# Mutations in an antibody Fv directed at a CBS domain-containing protein

The target is a CBS domain-containing protein from Gammaproteobacteria.

Target sequence: MTRAGLKVRDYLTRSVITVTPETEITRAVSMLIGNDVSGLVVTDGADHVLGILTERDCIRTATQSGYFDELGGPVSDFMSAPAISVSPDDDLVEIAMRFVDSKYRRFPVVENGRLVGIICRRDVLRALLRSPWFAQPGL

Starting Fv, numbered sequentially along each chain: VH: EVQLQQSGPELVKPGASVKISCKTSGYSFTDYNMYWVKQSLGKSLEWIGGNDPYNGKITYKQFFKGKATLTVDKSSSTAYMELRSLTSEDSAVYYCARESFRPRRVMVFWGQGTSVTVSS VL: DIVMTQSQKFMSTSVGDRVSVTCKSSQNVYKLLAWYQQKPGQSPKALIYSAKRRFSGVPDHFTGSGSGTDFTLTISNVQSADLAEYFCQQYLGEVSTFGGGTKLEIK

All structures and binding effects here are model predictions, and experiments might show otherwise.

1. Binding after mutation of VL Leu32 to Tyr and VL Leu92 to Asp is predicted to be far weaker. In the starting design, these leucines rest against target Met79 and Leu50, respectively. A bulkier ring and a carboxylate may suit these nonpolar partners poorly, but the variant cannot be placed reliably on the target, so the cause is uncertain. The starting sequence remains the working design.

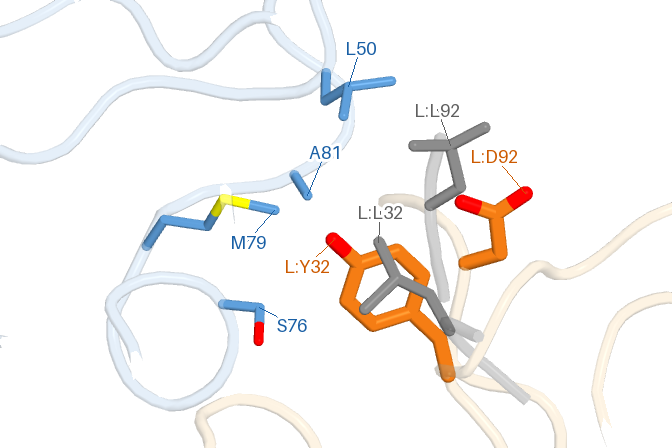
VL Leu32 to Tyr and VL Leu92 to Asp, with old side chains in gray, new ones in orange, and target Leu50, Ser76, Met79 and Ala81 in blue. In every panel, a dashed line is a polar contact in that particular model; the description keeps to bonds found in a majority of the models.

2. The mutations are VH Asp52 to Asn and VH Phe101 to Tyr, and the predicted outcome is a decline in binding. The neutral amide loses the salt bridge to target Arg56, which pairs with VH Asp31 instead. VH Phe101 lies against target Thr61, Gln64, Ser65 and Phe78, whereas the more polar tyrosine retains only Gln64. Either change could be responsible, and neither is kept.

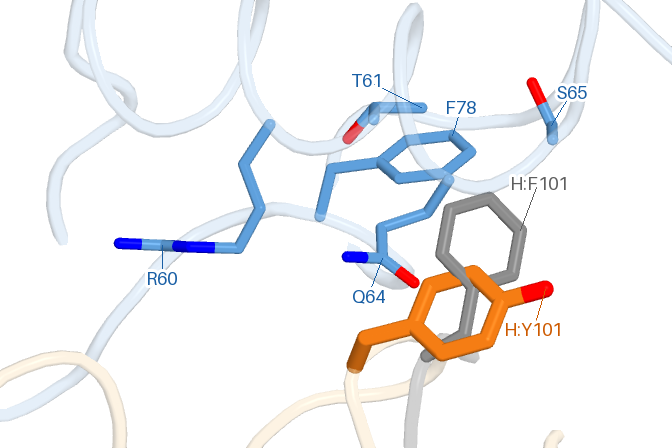
VH Phe101 to Tyr, with target Arg60, Thr61, Gln64, Ser65 and Phe78.

3. Introducing VH Phe101 to Leu and VH Arg102 to Tyr is expected to lower binding sharply. In the working design, VH Arg102 forms a salt bridge with target Asp77 and, like VH Phe101, contacts target Phe78. The variant removes that charge and the adjacent phenyl ring from CDR-H3 together. It yields no dependable bound structure to distinguish their effects and is discarded.

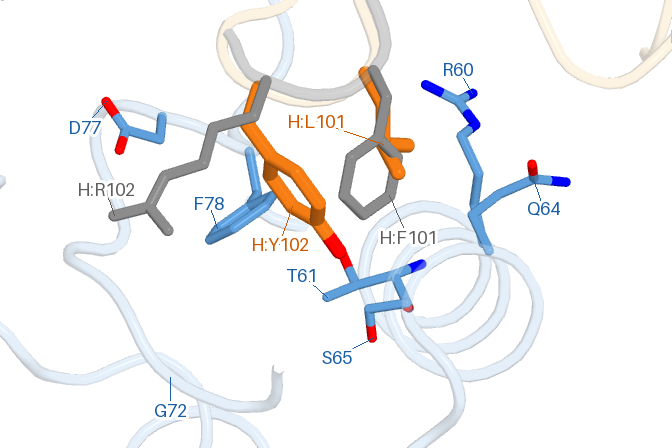
VH Phe101 to Leu and VH Arg102 to Tyr, overlaid on the working design's pose, with target Thr61, Gln64, Asp77 and Phe78.

4. Predicted affinity for VH Pro103 to Arg with VL Tyr30 to Gln is severely compromised. The proline sits against target Asp77, while the tyrosine hydrogen-bonds to target Asp44 and contacts Leu50. Losing proline's restraint on CDR-H3 or the aromatic surface in CDR-L1 could matter, although the variant's placement is too uncertain to assign new contacts. The working design is unchanged.

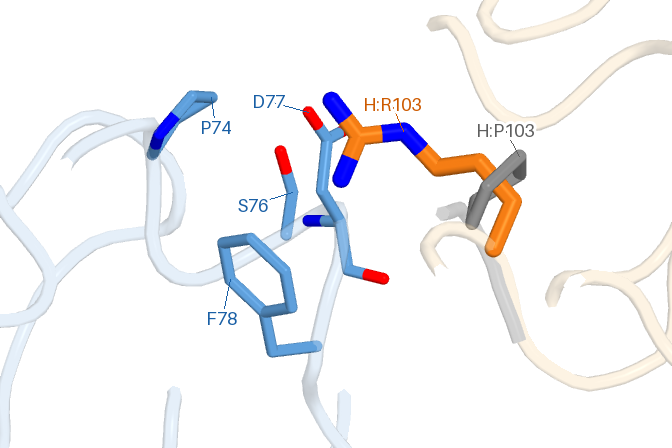
VH Pro103 to Arg, overlaid on the working design's pose, with target Pro74, Ser76, Asp77 and Phe78.

5. With VL Tyr30 to Ser and VL Leu92 to Lys, computed affinity comes out about even with the working design. Serine gives up the tyrosine's contacts and hydrogen-bonds to target Glu22. Lysine maintains packing against target Leu50 and adds a salt bridge to Asp44, which may compensate. Elsewhere, target Arg56 exchanges VH Thr30 and Asp52 for VH Asp31. The mutations are not adopted.

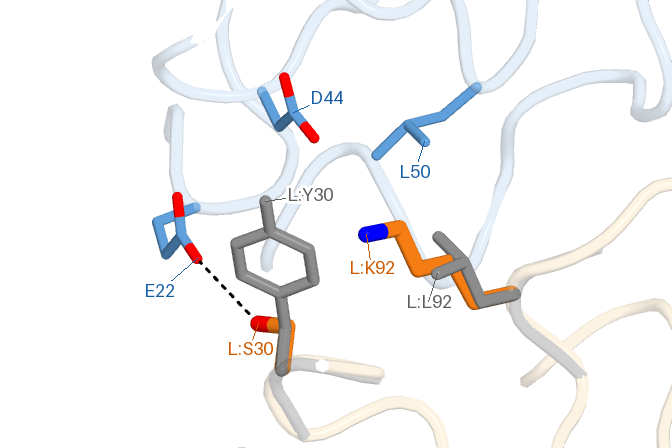
VL Tyr30 to Ser and VL Leu92 to Lys, with the old binder overlaid on the new pose beside target Glu22, Asp44 and Leu50.

6. Binding after mutation of VH Asn55 to Tyr and VH Val108 to Ala is predicted to be stronger. The asparagine in CDR-H2 only grazes target Arg56 and Lys103, whereas the larger ring lies against Lys103 and Tyr104. VH residue 108 makes no persistent target contact in either form. The added packing is a plausible cause, though neither mutation is tested alone. The gain comes despite loss of the salt bridge between VH Asp52 and target Arg56. Both mutations enter the working design.

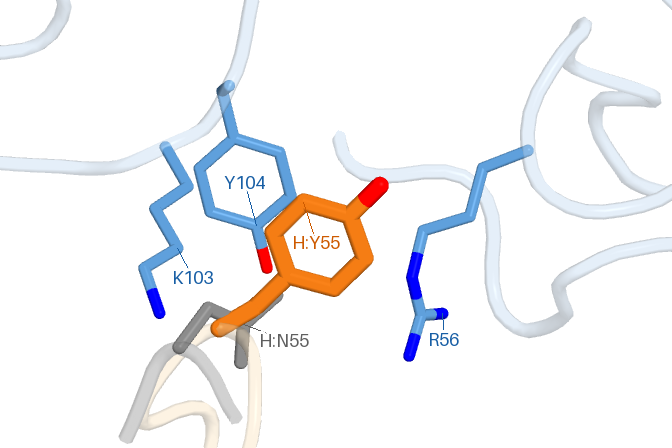
VH Asn55 to Tyr, with the old binder overlaid on the new pose beside target Arg56, Lys103 and Tyr104.

7. The mutation is VH Lys57 to Tyr, and the modelled outcome is an improvement in binding. Both side chains at this CDR-H2 position contact target Ile84, so no new partner explains the gain. An aromatic face may cover the nonpolar isoleucine better than a flexible, charged lysine does. The mutation is carried forward.

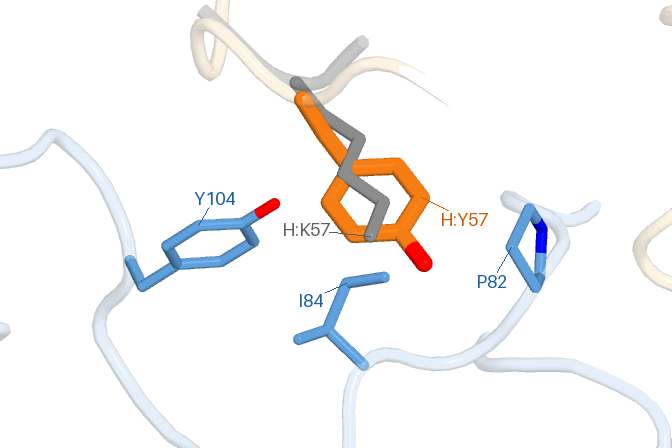
VH Lys57 to Tyr, with target Pro82, Ile84 and Tyr104.

8. Introducing VH Tyr54 to Phe and VH Arg105 to Gln is expected to lower binding. Phenylalanine preserves the CDR-H2 contacts with target Arg56 and Lys103. In CDR-H3, glutamine stays against target Ala81 and adds a hydrogen bond to its backbone. These contacts do not account for the decline, although the missing hydroxyl or positive charge may contribute. Neither mutation is retained.

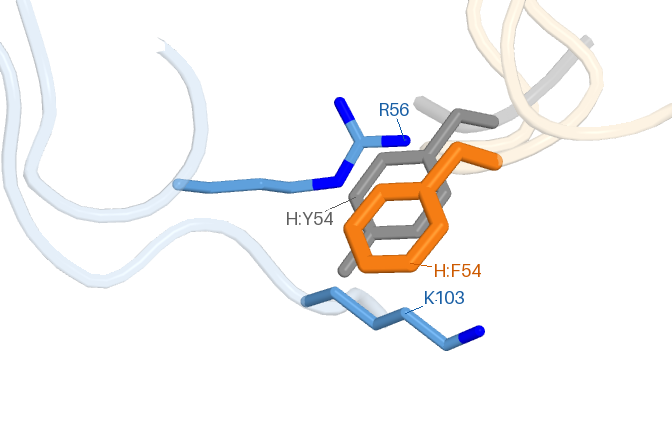
VH Tyr54 to Phe, with target Arg56 and Lys103.

9. Predicted affinity for VL Glu94 to Leu is compromised. Both residues reach from CDR-L3 to target Pro82, leaving the difference unexplained by contacts. The position may favor a charged or well-solvated side chain despite its nonpolar neighbor. The working design keeps glutamate.

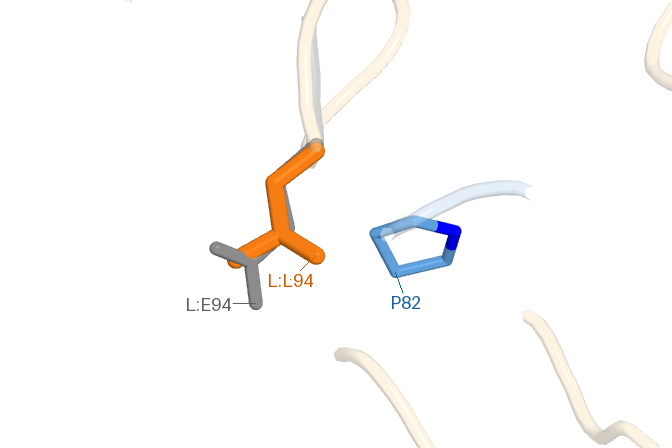
VL Glu94 to Leu, with target Pro82.

10. With VH Arg102 to Tyr and VL Leu92 to Val, computed affinity falls far behind that of the working design. Tyrosine preserves the hydrogen bond to the target Gly72 backbone and the packing against Asp77 and Phe78, but replaces the Asp77 salt bridge with a hydrogen bond. The shorter valine scarcely reaches target Leu50. Lost charge, lost nonpolar contact or both may underlie the drop, and the variant is set aside.

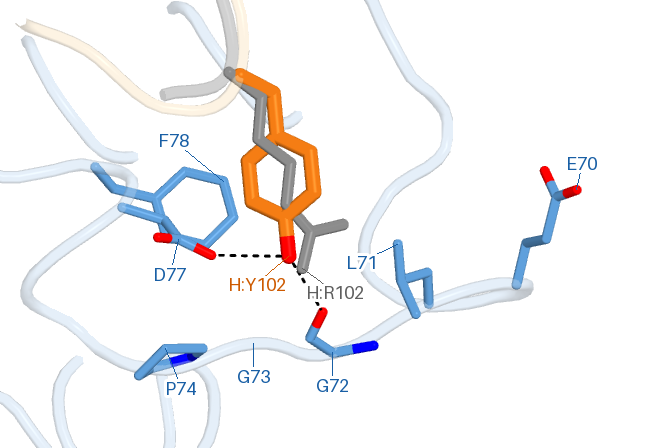
VH Arg102 to Tyr, with target Glu70, Gly72, Asp77 and Phe78.

11. Binding after mutation of VH Phe101 to Pro is predicted to be about the same. The phenyl ring contacts target Arg60, Thr61, Gln64 and Phe78, whereas proline only brushes Gln64 and Asp77. New packing between VH Tyr32 and target Arg60, or a stiffer loop, may offset the loss. The ring thus appears less essential than its contacts suggest, though it stays in the working design.

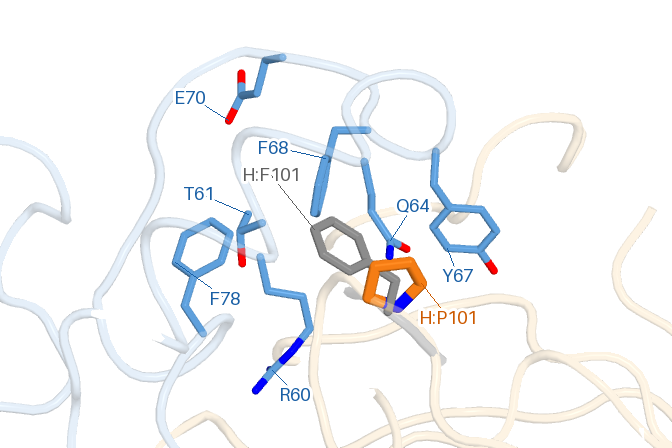
VH Phe101 to Pro, with target Arg60, Thr61, Gln64 and Phe78.

12. The mutations are VH Arg102 to Asn and VL Tyr30 to Ile, and the predicted outcome is a large decline in binding. The short, neutral asparagine retains contact with target Phe78 but loses the Gly72 hydrogen bond and Asp77 salt bridge. Isoleucine, which has no hydroxyl, leaves target Asp44 and Leu50 for Pro21. As in variants 3 and 10, a large drop accompanies replacement of VH Arg102, but a second mutation prevents firm attribution. The working design stands.

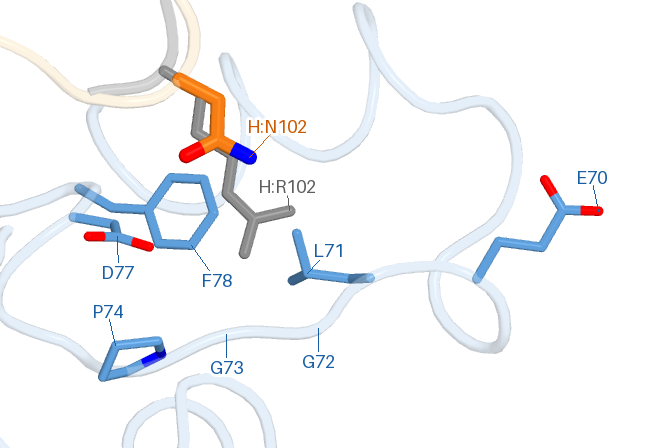
VH Arg102 to Asn, with target Glu70, Gly72, Asp77 and Phe78.

13. Introducing VH Gly56 to Asp and VL Leu32 to Ala is expected to raise binding. VH residue 56 has no lasting target contact before or after. VL Leu32 by now only skims target Ser76 and Met79, and alanine skims Ser76 alone. The benefit may therefore be indirect, through repositioned loops: VH Tyr54 gains a backbone hydrogen bond to target Lys103, VH Tyr57 reaches target Pro82, and VH Arg105 bonds to the target Ser76 backbone. Meanwhile, VH Arg102 loses its salt bridge and packing with target Asp77, and VL Tyr30 its hydrogen bond to target Asp44, suggesting that these interactions are dispensable. Both mutations join the working design.

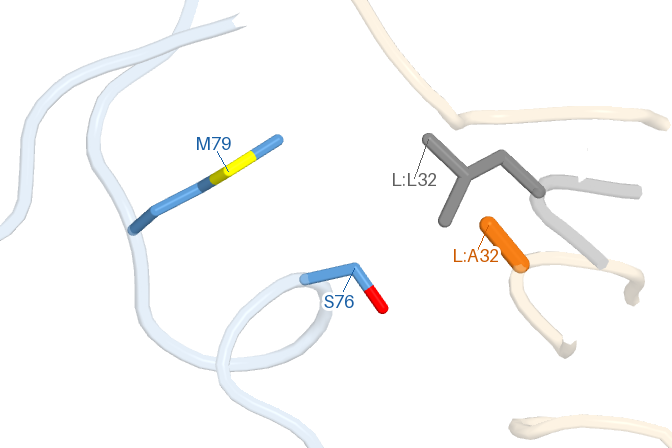
VL Leu32 to Ala, with target Ser76 and Met79.

14. With VH Asp31 to Glu and VH Tyr57 to Ile, modelled affinity comes out roughly level with the working design. The longer acid in CDR-H1 keeps the backbone hydrogen bond to target Arg60 and adds a salt bridge to Arg56. Isoleucine maintains contact with target Pro82 and Ile84 and also meets Tyr104, suggesting that nonpolar bulk can stand in for a ring. The added contacts bring no clear advantage, and the variant is not adopted.

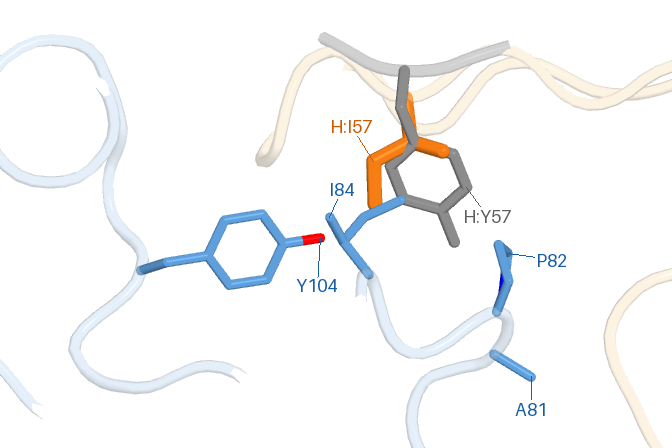
VH Tyr57 to Ile, with target Ala81, Pro82, Ile84 and Tyr104.

The best design is variant 13, which carries VH Asn55 to Tyr, VH Gly56 to Asp, VH Lys57 to Tyr, VH Val108 to Ala and VL Leu32 to Ala. It is predicted to bind far better than the starting design, and its interface is modelled with confidence.

Final sequence: VH: EVQLQQSGPELVKPGASVKISCKTSGYSFTDYNMYWVKQSLGKSLEWIGGNDPYYDYITYKQFFKGKATLTVDKSSSTAYMELRSLTSEDSAVYYCARESFRPRRVMAFWGQGTSVTVSS VL: DIVMTQSQKFMSTSVGDRVSVTCKSSQNVYKALAWYQQKPGQSPKALIYSAKRRFSGVPDHFTGSGSGTDFTLTISNVQSADLAEYFCQQYLGEVSTFGGGTKLEIK

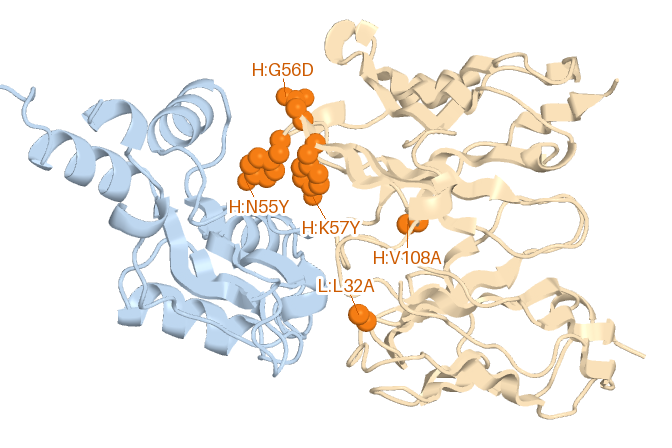
The final complex, with the target in pale blue, the binder in pale orange, and side chains that differ from the start as orange spheres.

Against this target, the predictions favor large, uncharged side chains at the contacting positions of CDR-H2. VH Tyr54 meets target Arg56 and Lys103, VH Tyr55 covers target Lys103 and Tyr104, and VH Tyr57 lies on target Pro82 and Ile84. Only the gain at VH position 57 is isolated by a single mutation, and isoleucine also appears acceptable there.

In CDR-H3, the predictions favor retaining arginine at VH position 102 and, more tentatively, 105. In the final model, the former bonds to the backbone of target Glu70 and Gly72 and rests on Phe78, while the latter bonds to the backbone of target Ser76 and Met79. Reach and hydrogen-bond donation may therefore matter more than one particular salt bridge. VH Pro103 contacts target Asp77 and is reasonable to preserve, as is the untested VH Arg104, which pairs with target Asp57. VH position 101 accepts phenylalanine or proline.

In VL, the predictions favor glutamate over leucine at position 94 and are consistent with a small residue at 32 and a side chain at 92 long enough to pack against target Leu50. They caution against replacing VH Arg102 or VH Pro103, enlarging VL residue 32, shortening VL residue 92, or placing glutamine or isoleucine at VL position 30, although each of these cautions rests on paired mutations.